User: The target is a two-component response regulator from Hyphomicrobiales.

Target sequence: MTGRAGRDIVSLDGLDVAIVEDDAGVRIAYGDLISSYGLETSLFASAEEFLNSDESIHCKCLILDQRLPGLMGTELQSILLEKAPTMPIIFVTSQNDQATMKRAIGNGARYFLVKPIEERELMHSVFSVIGALHLFPED

Starting minibinder: SERVEEAIREAAQEVAEELVESGEEVTAREVGKRARIAAFDTMQEEGFGQDELSKLASPPYDIIFEVVEEIQAAQ

How does the binder sit?

Reply: Its second and third helices and the following loop cover a target helix and a neighbouring strand. This structure, like every structure and effect I describe, is computed rather than measured.

Binder F40 lies against target Q98, M101, K102 and I105, while binder R36, L56 and A57 surround the hydrophobic I105. Binder D41 forms a salt bridge with target K102, and binder Q44 and Q50 hydrogen-bond to target Q98 and N96, respectively. Throughout, residues numbered above 75 are the target's and the rest are the binder's.

User: What does K33Q+Q44E+L53I do in the first trial?

Reply: It is predicted to diminish binding. Q33 gains a hydrogen bond to target N107, but E44 loses the one to Q98, and I53 no longer rests against Q98. Those losses may outweigh the gain.

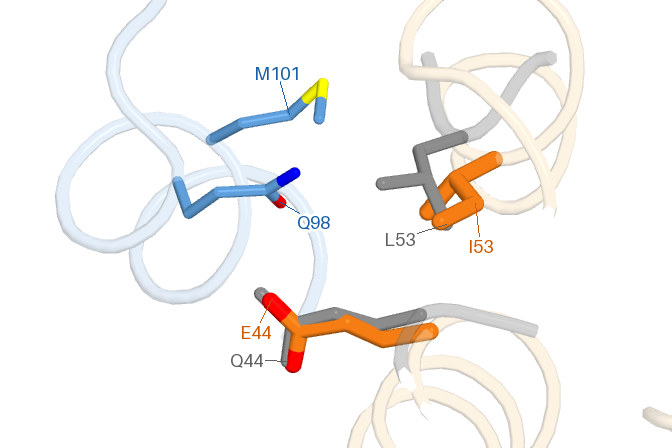
L53I and Q44E near target Q98 and M101, with old side chains gray, new ones orange and target residues blue. Only one of the repeated predictions is pictured each time, with dashes for its possible hydrogen bonds; the description keeps to bonds found in a majority of the models.

User: And Q50E+L53I+S58Y?

Reply: It greatly underperforms the start in silico, with no reliable placement. Glutamate cannot donate hydrogen bonds to target N96 as Q50 can, and tyrosine may crowd target Y111, where S58 sits.

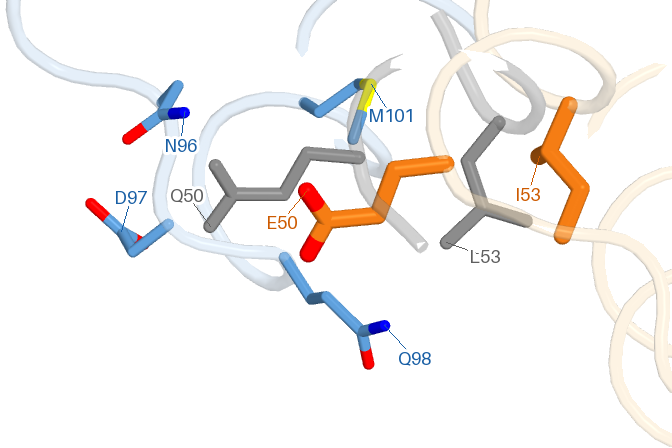
Q50E and L53I beside target N96, Q98 and M101.

User: What about R36L+Q50A+L53V?

Reply: This is predicted to be strongly deleterious. The binding geometry is uncertain, but all three side chains shorten, plausibly withdrawing contact from target I105, N96 and Q98.

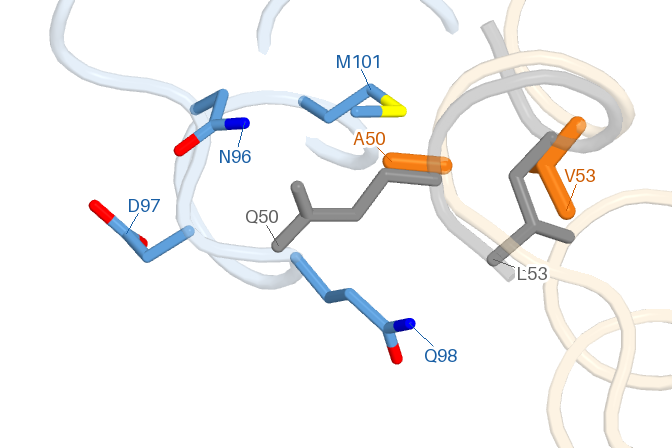
Q50A and L53V, overlaid on the earlier pose, near target N96 and Q98.

User: How does R29W+D41R+A57I fare?

Reply: Predicted binding diminishes sharply, and no dependable pose emerges. D41R turns the salt-bridge partner of target K102 into a like charge, while isoleucine may be too bulky for A57's place against target I105 and Y111.

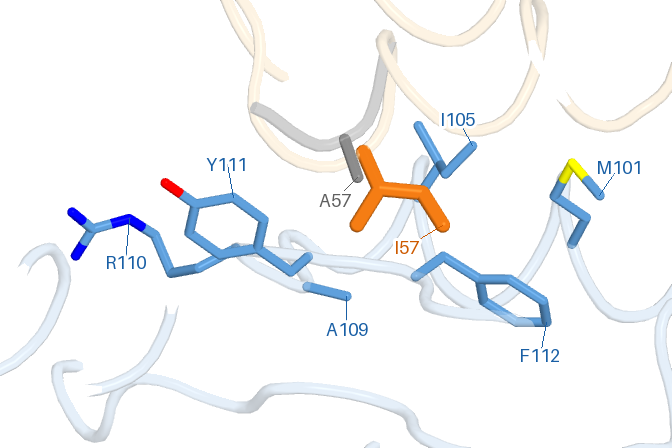
A57I, overlaid on the earlier pose, among target I105, Y111 and F112.

User: What happens with I37L+Q50E+S58L?

Reply: It underperforms the start in silico. The mutations alter side chains that meet target G106, N96 and Y111, but the new arrangement is too uncertain to show which matters.

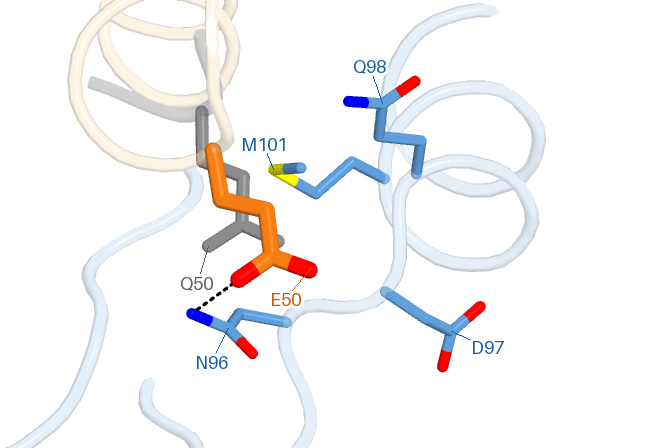
Q50E near target N96, D97, Q98 and M101.

User: And F40W+A57D?

Reply: The pair is predicted to diminish binding greatly. Without a trustworthy pose, I can only infer that tryptophan overfills F40's site, or that aspartate pays to bury its charge against target I105 and Y111.

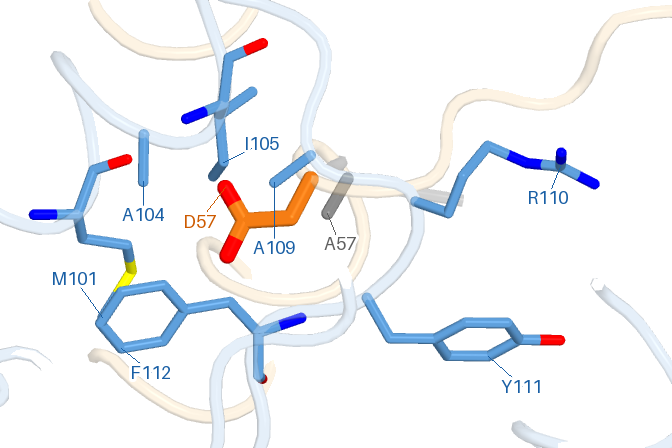
A57D, overlaid on the earlier pose, near target I105, Y111 and F112.

User: What does D41R+Q50R do?

Reply: It is predicted to be highly deleterious, leaving the placement unresolved. R41 may again repel target K102, and the long R50 may not reproduce glutamine's hydrogen bonds to target N96.

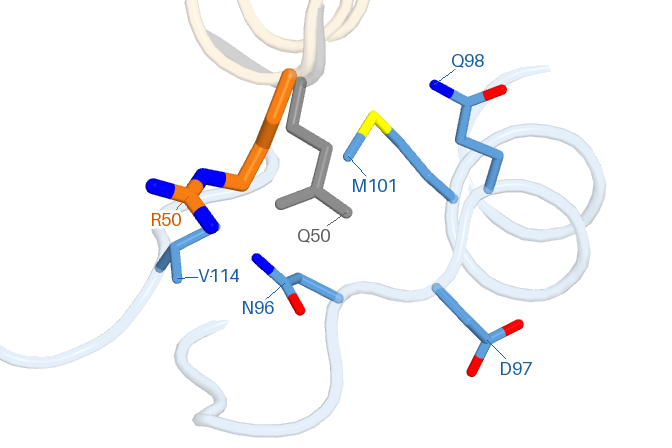
Q50R, overlaid on the earlier pose, near target N96, M101 and V114.

User: How about R29K+K33E+Q50R?

Reply: This underperforms in silico. Originally R29 and K33 only graze the target, so disturbing Q50's bonds to N96 is a plausible cause, though the variant's contacts cannot be read reliably.

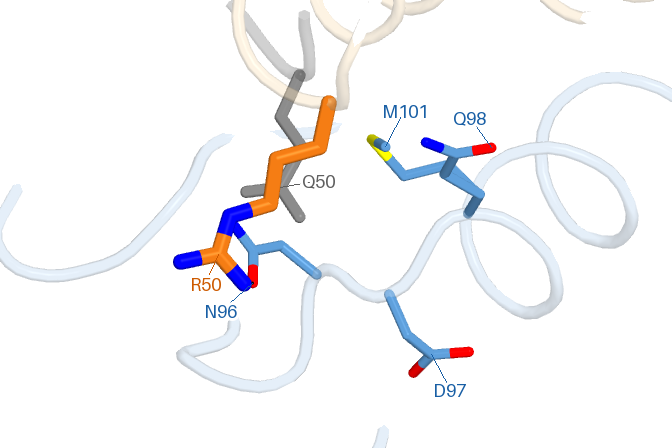
Q50R beside target N96, Q98 and M101.

User: And R29A+L56N+A57S?

Reply: Predicted binding diminishes steeply, with no settled pose. L56 and A57 both cover target I105, and polar replacements probably suit that hydrocarbon side chain poorly. The start remains the best design so far.

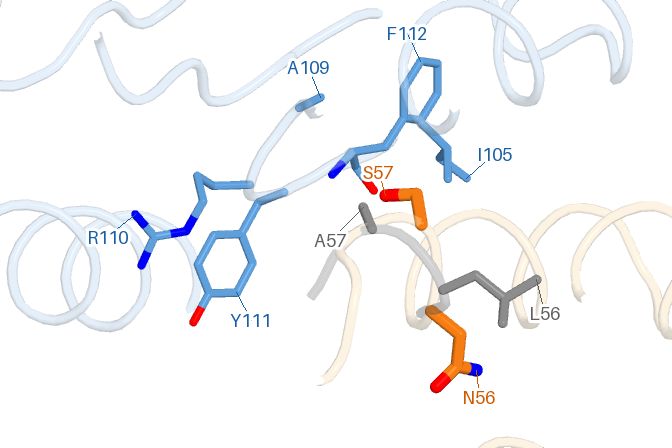
A57S and L56N, overlaid on the earlier pose, near target I105 and Y111.

User: What comes of Q50L+S54R+P60E?

Reply: It is predicted to boost binding and becomes the best design so far. L50 gives up the hydrogen bonds to target N96 but lies against N96, Q98 and M101. R54 keeps serine's contact with M101 and reaches further, hydrogen-bonding to the target F112 backbone and forming a salt bridge with E121. E60 only brushes the target, while neighbouring P59 gains contact with R110. Arginine's reach is an attractive explanation, but the three mutations are not tested separately.

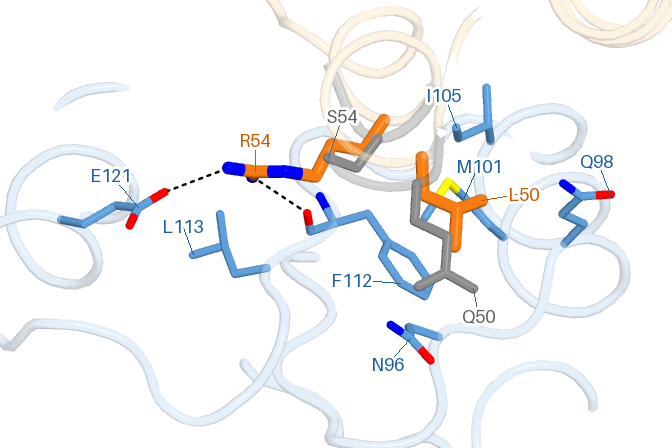
Q50L and S54R among target N96, M101, F112 and E121.

User: On that background, what does Q44E+P59M do?

Reply: It is predicted to be deleterious. E44 keeps the hydrogen bond to target Q98, but M59 loses proline's contacts with R110 and Y111. The rigid proline ring may be what holds this loop against the target.

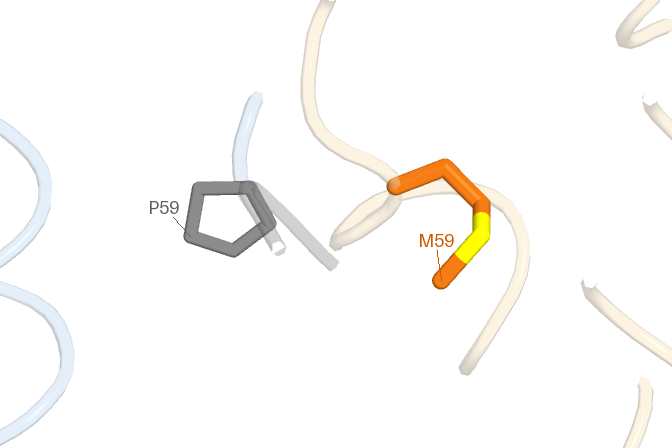
P59M, with the old binder overlaid on the new pose.

User: And R36Y+L56M?

Reply: It underperforms badly in silico, and its placement is unreliable. Both original residues lean on target I105, where a rigid aromatic ring and an unbranched methionine may fit less well.

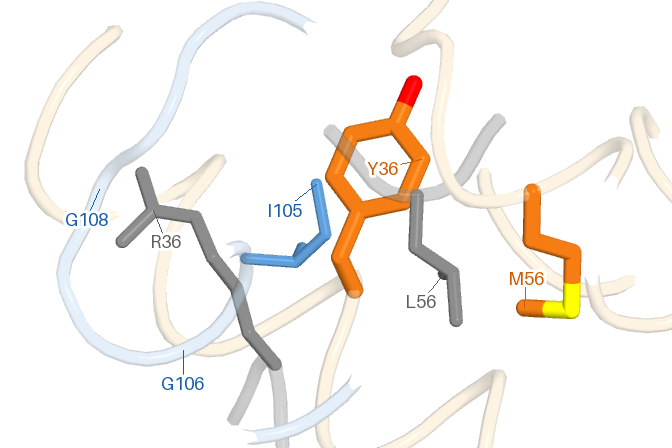
R36Y and L56M near target I105, G106 and G108.

User: What about A11Y+R29F+Q44E?

Reply: This is predicted to be neutral and is not kept. The binder shifts: F29 settles against target T86 and G108, and E44 adds a salt bridge to K102, while Y11 makes no lasting contact. R54 loses its bonds to target F112 and E121, so gains and losses may cancel.

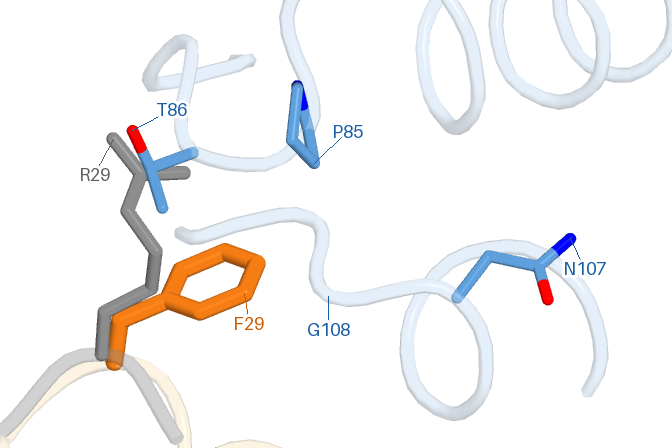
R29F near target T86 and G108, with the old binder overlaid on the new pose.

User: How does R29F+P59M do?

Reply: It is predicted to diminish binding. F29 only skims the target, M59 gives up most of proline's contact, and R54 loses its bonds to F112 and E121. Both trials containing P59M underperform, which suggests, without proving, that proline matters.

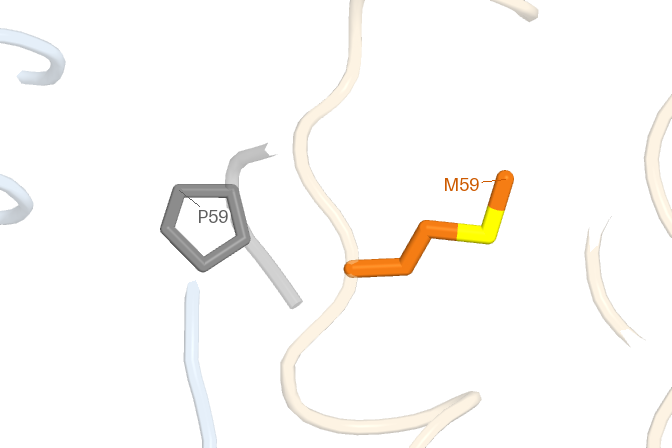
P59M, with the previous binder laid onto the new pose.

User: And A28E+R29F+Q44E?

Reply: It outperforms the best design so far in silico, so all three mutations carry forward. Where R29 merely grazes the target, F29 rests against L81 and N107, a reasonable setting for a hydrophobic ring. E44 keeps the hydrogen bond to target Q98, and binder K33 gains one to N107. E28 has no steady contact, so its own interactions do not explain why this set fares better than the one with A11Y.

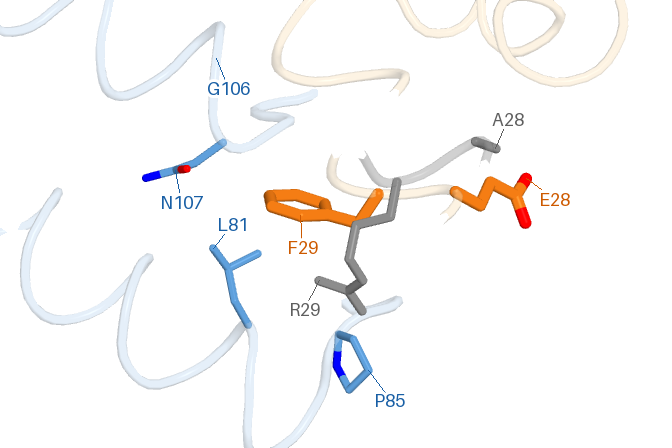
R29F and A28E with target L81, P85, G106 and N107.

User: From there, what does I37V+F40L+E44Q do?

Reply: It is predicted to be strongly deleterious. L40 still meets target K102 and I105 but loses phenylalanine's contacts with Q98 and M101, and V37 hardly reaches G106. Although Q44 hydrogen-bonds to Q98 and K102, the binder shifts and R54 loses its bonds to F112 and E121. Removing the central ring is a likely cause, though it is not isolated.

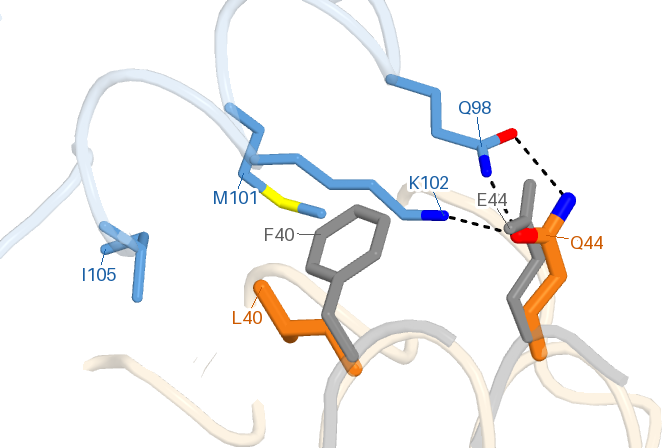
F40L and E44Q against target Q98, M101, K102 and I105.

User: What about A7L+I37A?

Reply: The pair is predicted to be beneficial and gives the new best design so far. L7 makes no steady target contact, and A37 touches G106 more lightly than isoleucine does. The binder shifts, moving F29 from target L81 and N107 to T86 and G108. A smaller residue 37 might let the helix reseat, or L7 might act within the binder; the contacts do not settle it.

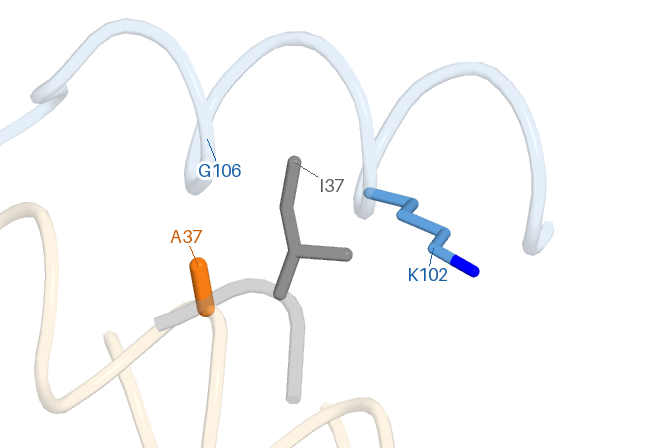
I37A near target K102 and G106.

User: And F29Y+E44A+A57V?

Reply: It underperforms in silico and is dropped. Y29 gains a hydrogen bond to the target P85 backbone but leaves G108, and V57 preserves alanine's contacts. A44 loses both the hydrogen bond to Q98 and the salt bridge to K102, probably the main cost.

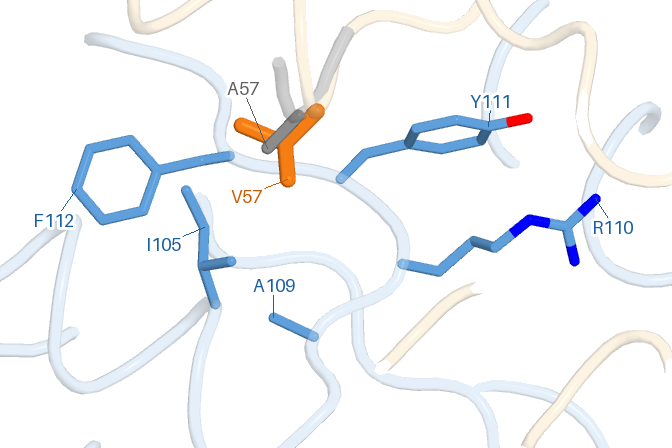
A57V among target I105, Y111 and F112.

User: Which design is best overall?

Reply: The one carrying A7L+A28E+R29F+I37A+Q44E+Q50L+S54R+P60E. It far outperforms the start in silico, and its interface is predicted with confidence.

Its sequence: SERVEELIREAAQEVAEELVESGEEVTEFEVGKRARAAAFDTMEEEGFGLDELRKLASPEYDIIFEVVEEIQAAQ

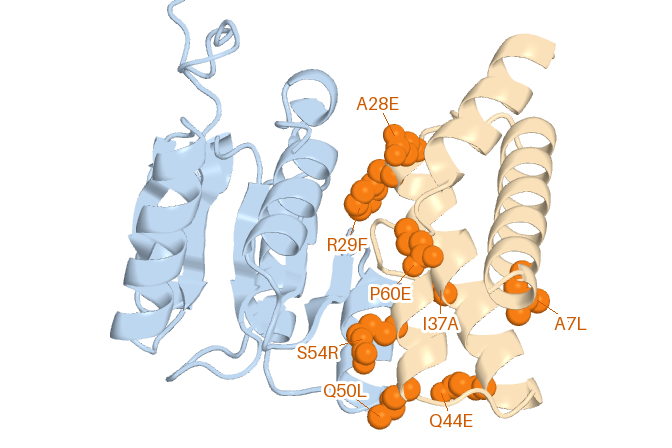
The final complex, with the target pale blue, the binder pale orange and side chains changed from the start as orange spheres.

User: What does this target want from a binder?

Reply: The predictions favor a hydrophobic centre edged with complementary charges, although mutations always come in groups, so individual roles are inferred. Binder F40 spans target Q98, M101, K102 and I105, with leucines at 50 and 53 alongside. Acidic residues at 41 and 44 pair with target K102.

Along the target strand, a small A57 fits against Y111 and forms a backbone hydrogen bond with F112, while P59 also meets Y111. Binder E28 and D62 form salt bridges with target R110 in the final pose. At the edges, F29 covers target P85, T86 and G108, and the long R54 lies against M101 and V114, now hydrogen-bonding to N96 instead of F112.

The predictions disfavor sets of mutations that resize F40, put a positive charge at 41, make 56 or 57 polar, cut 44 back to alanine, or replace P59 with methionine.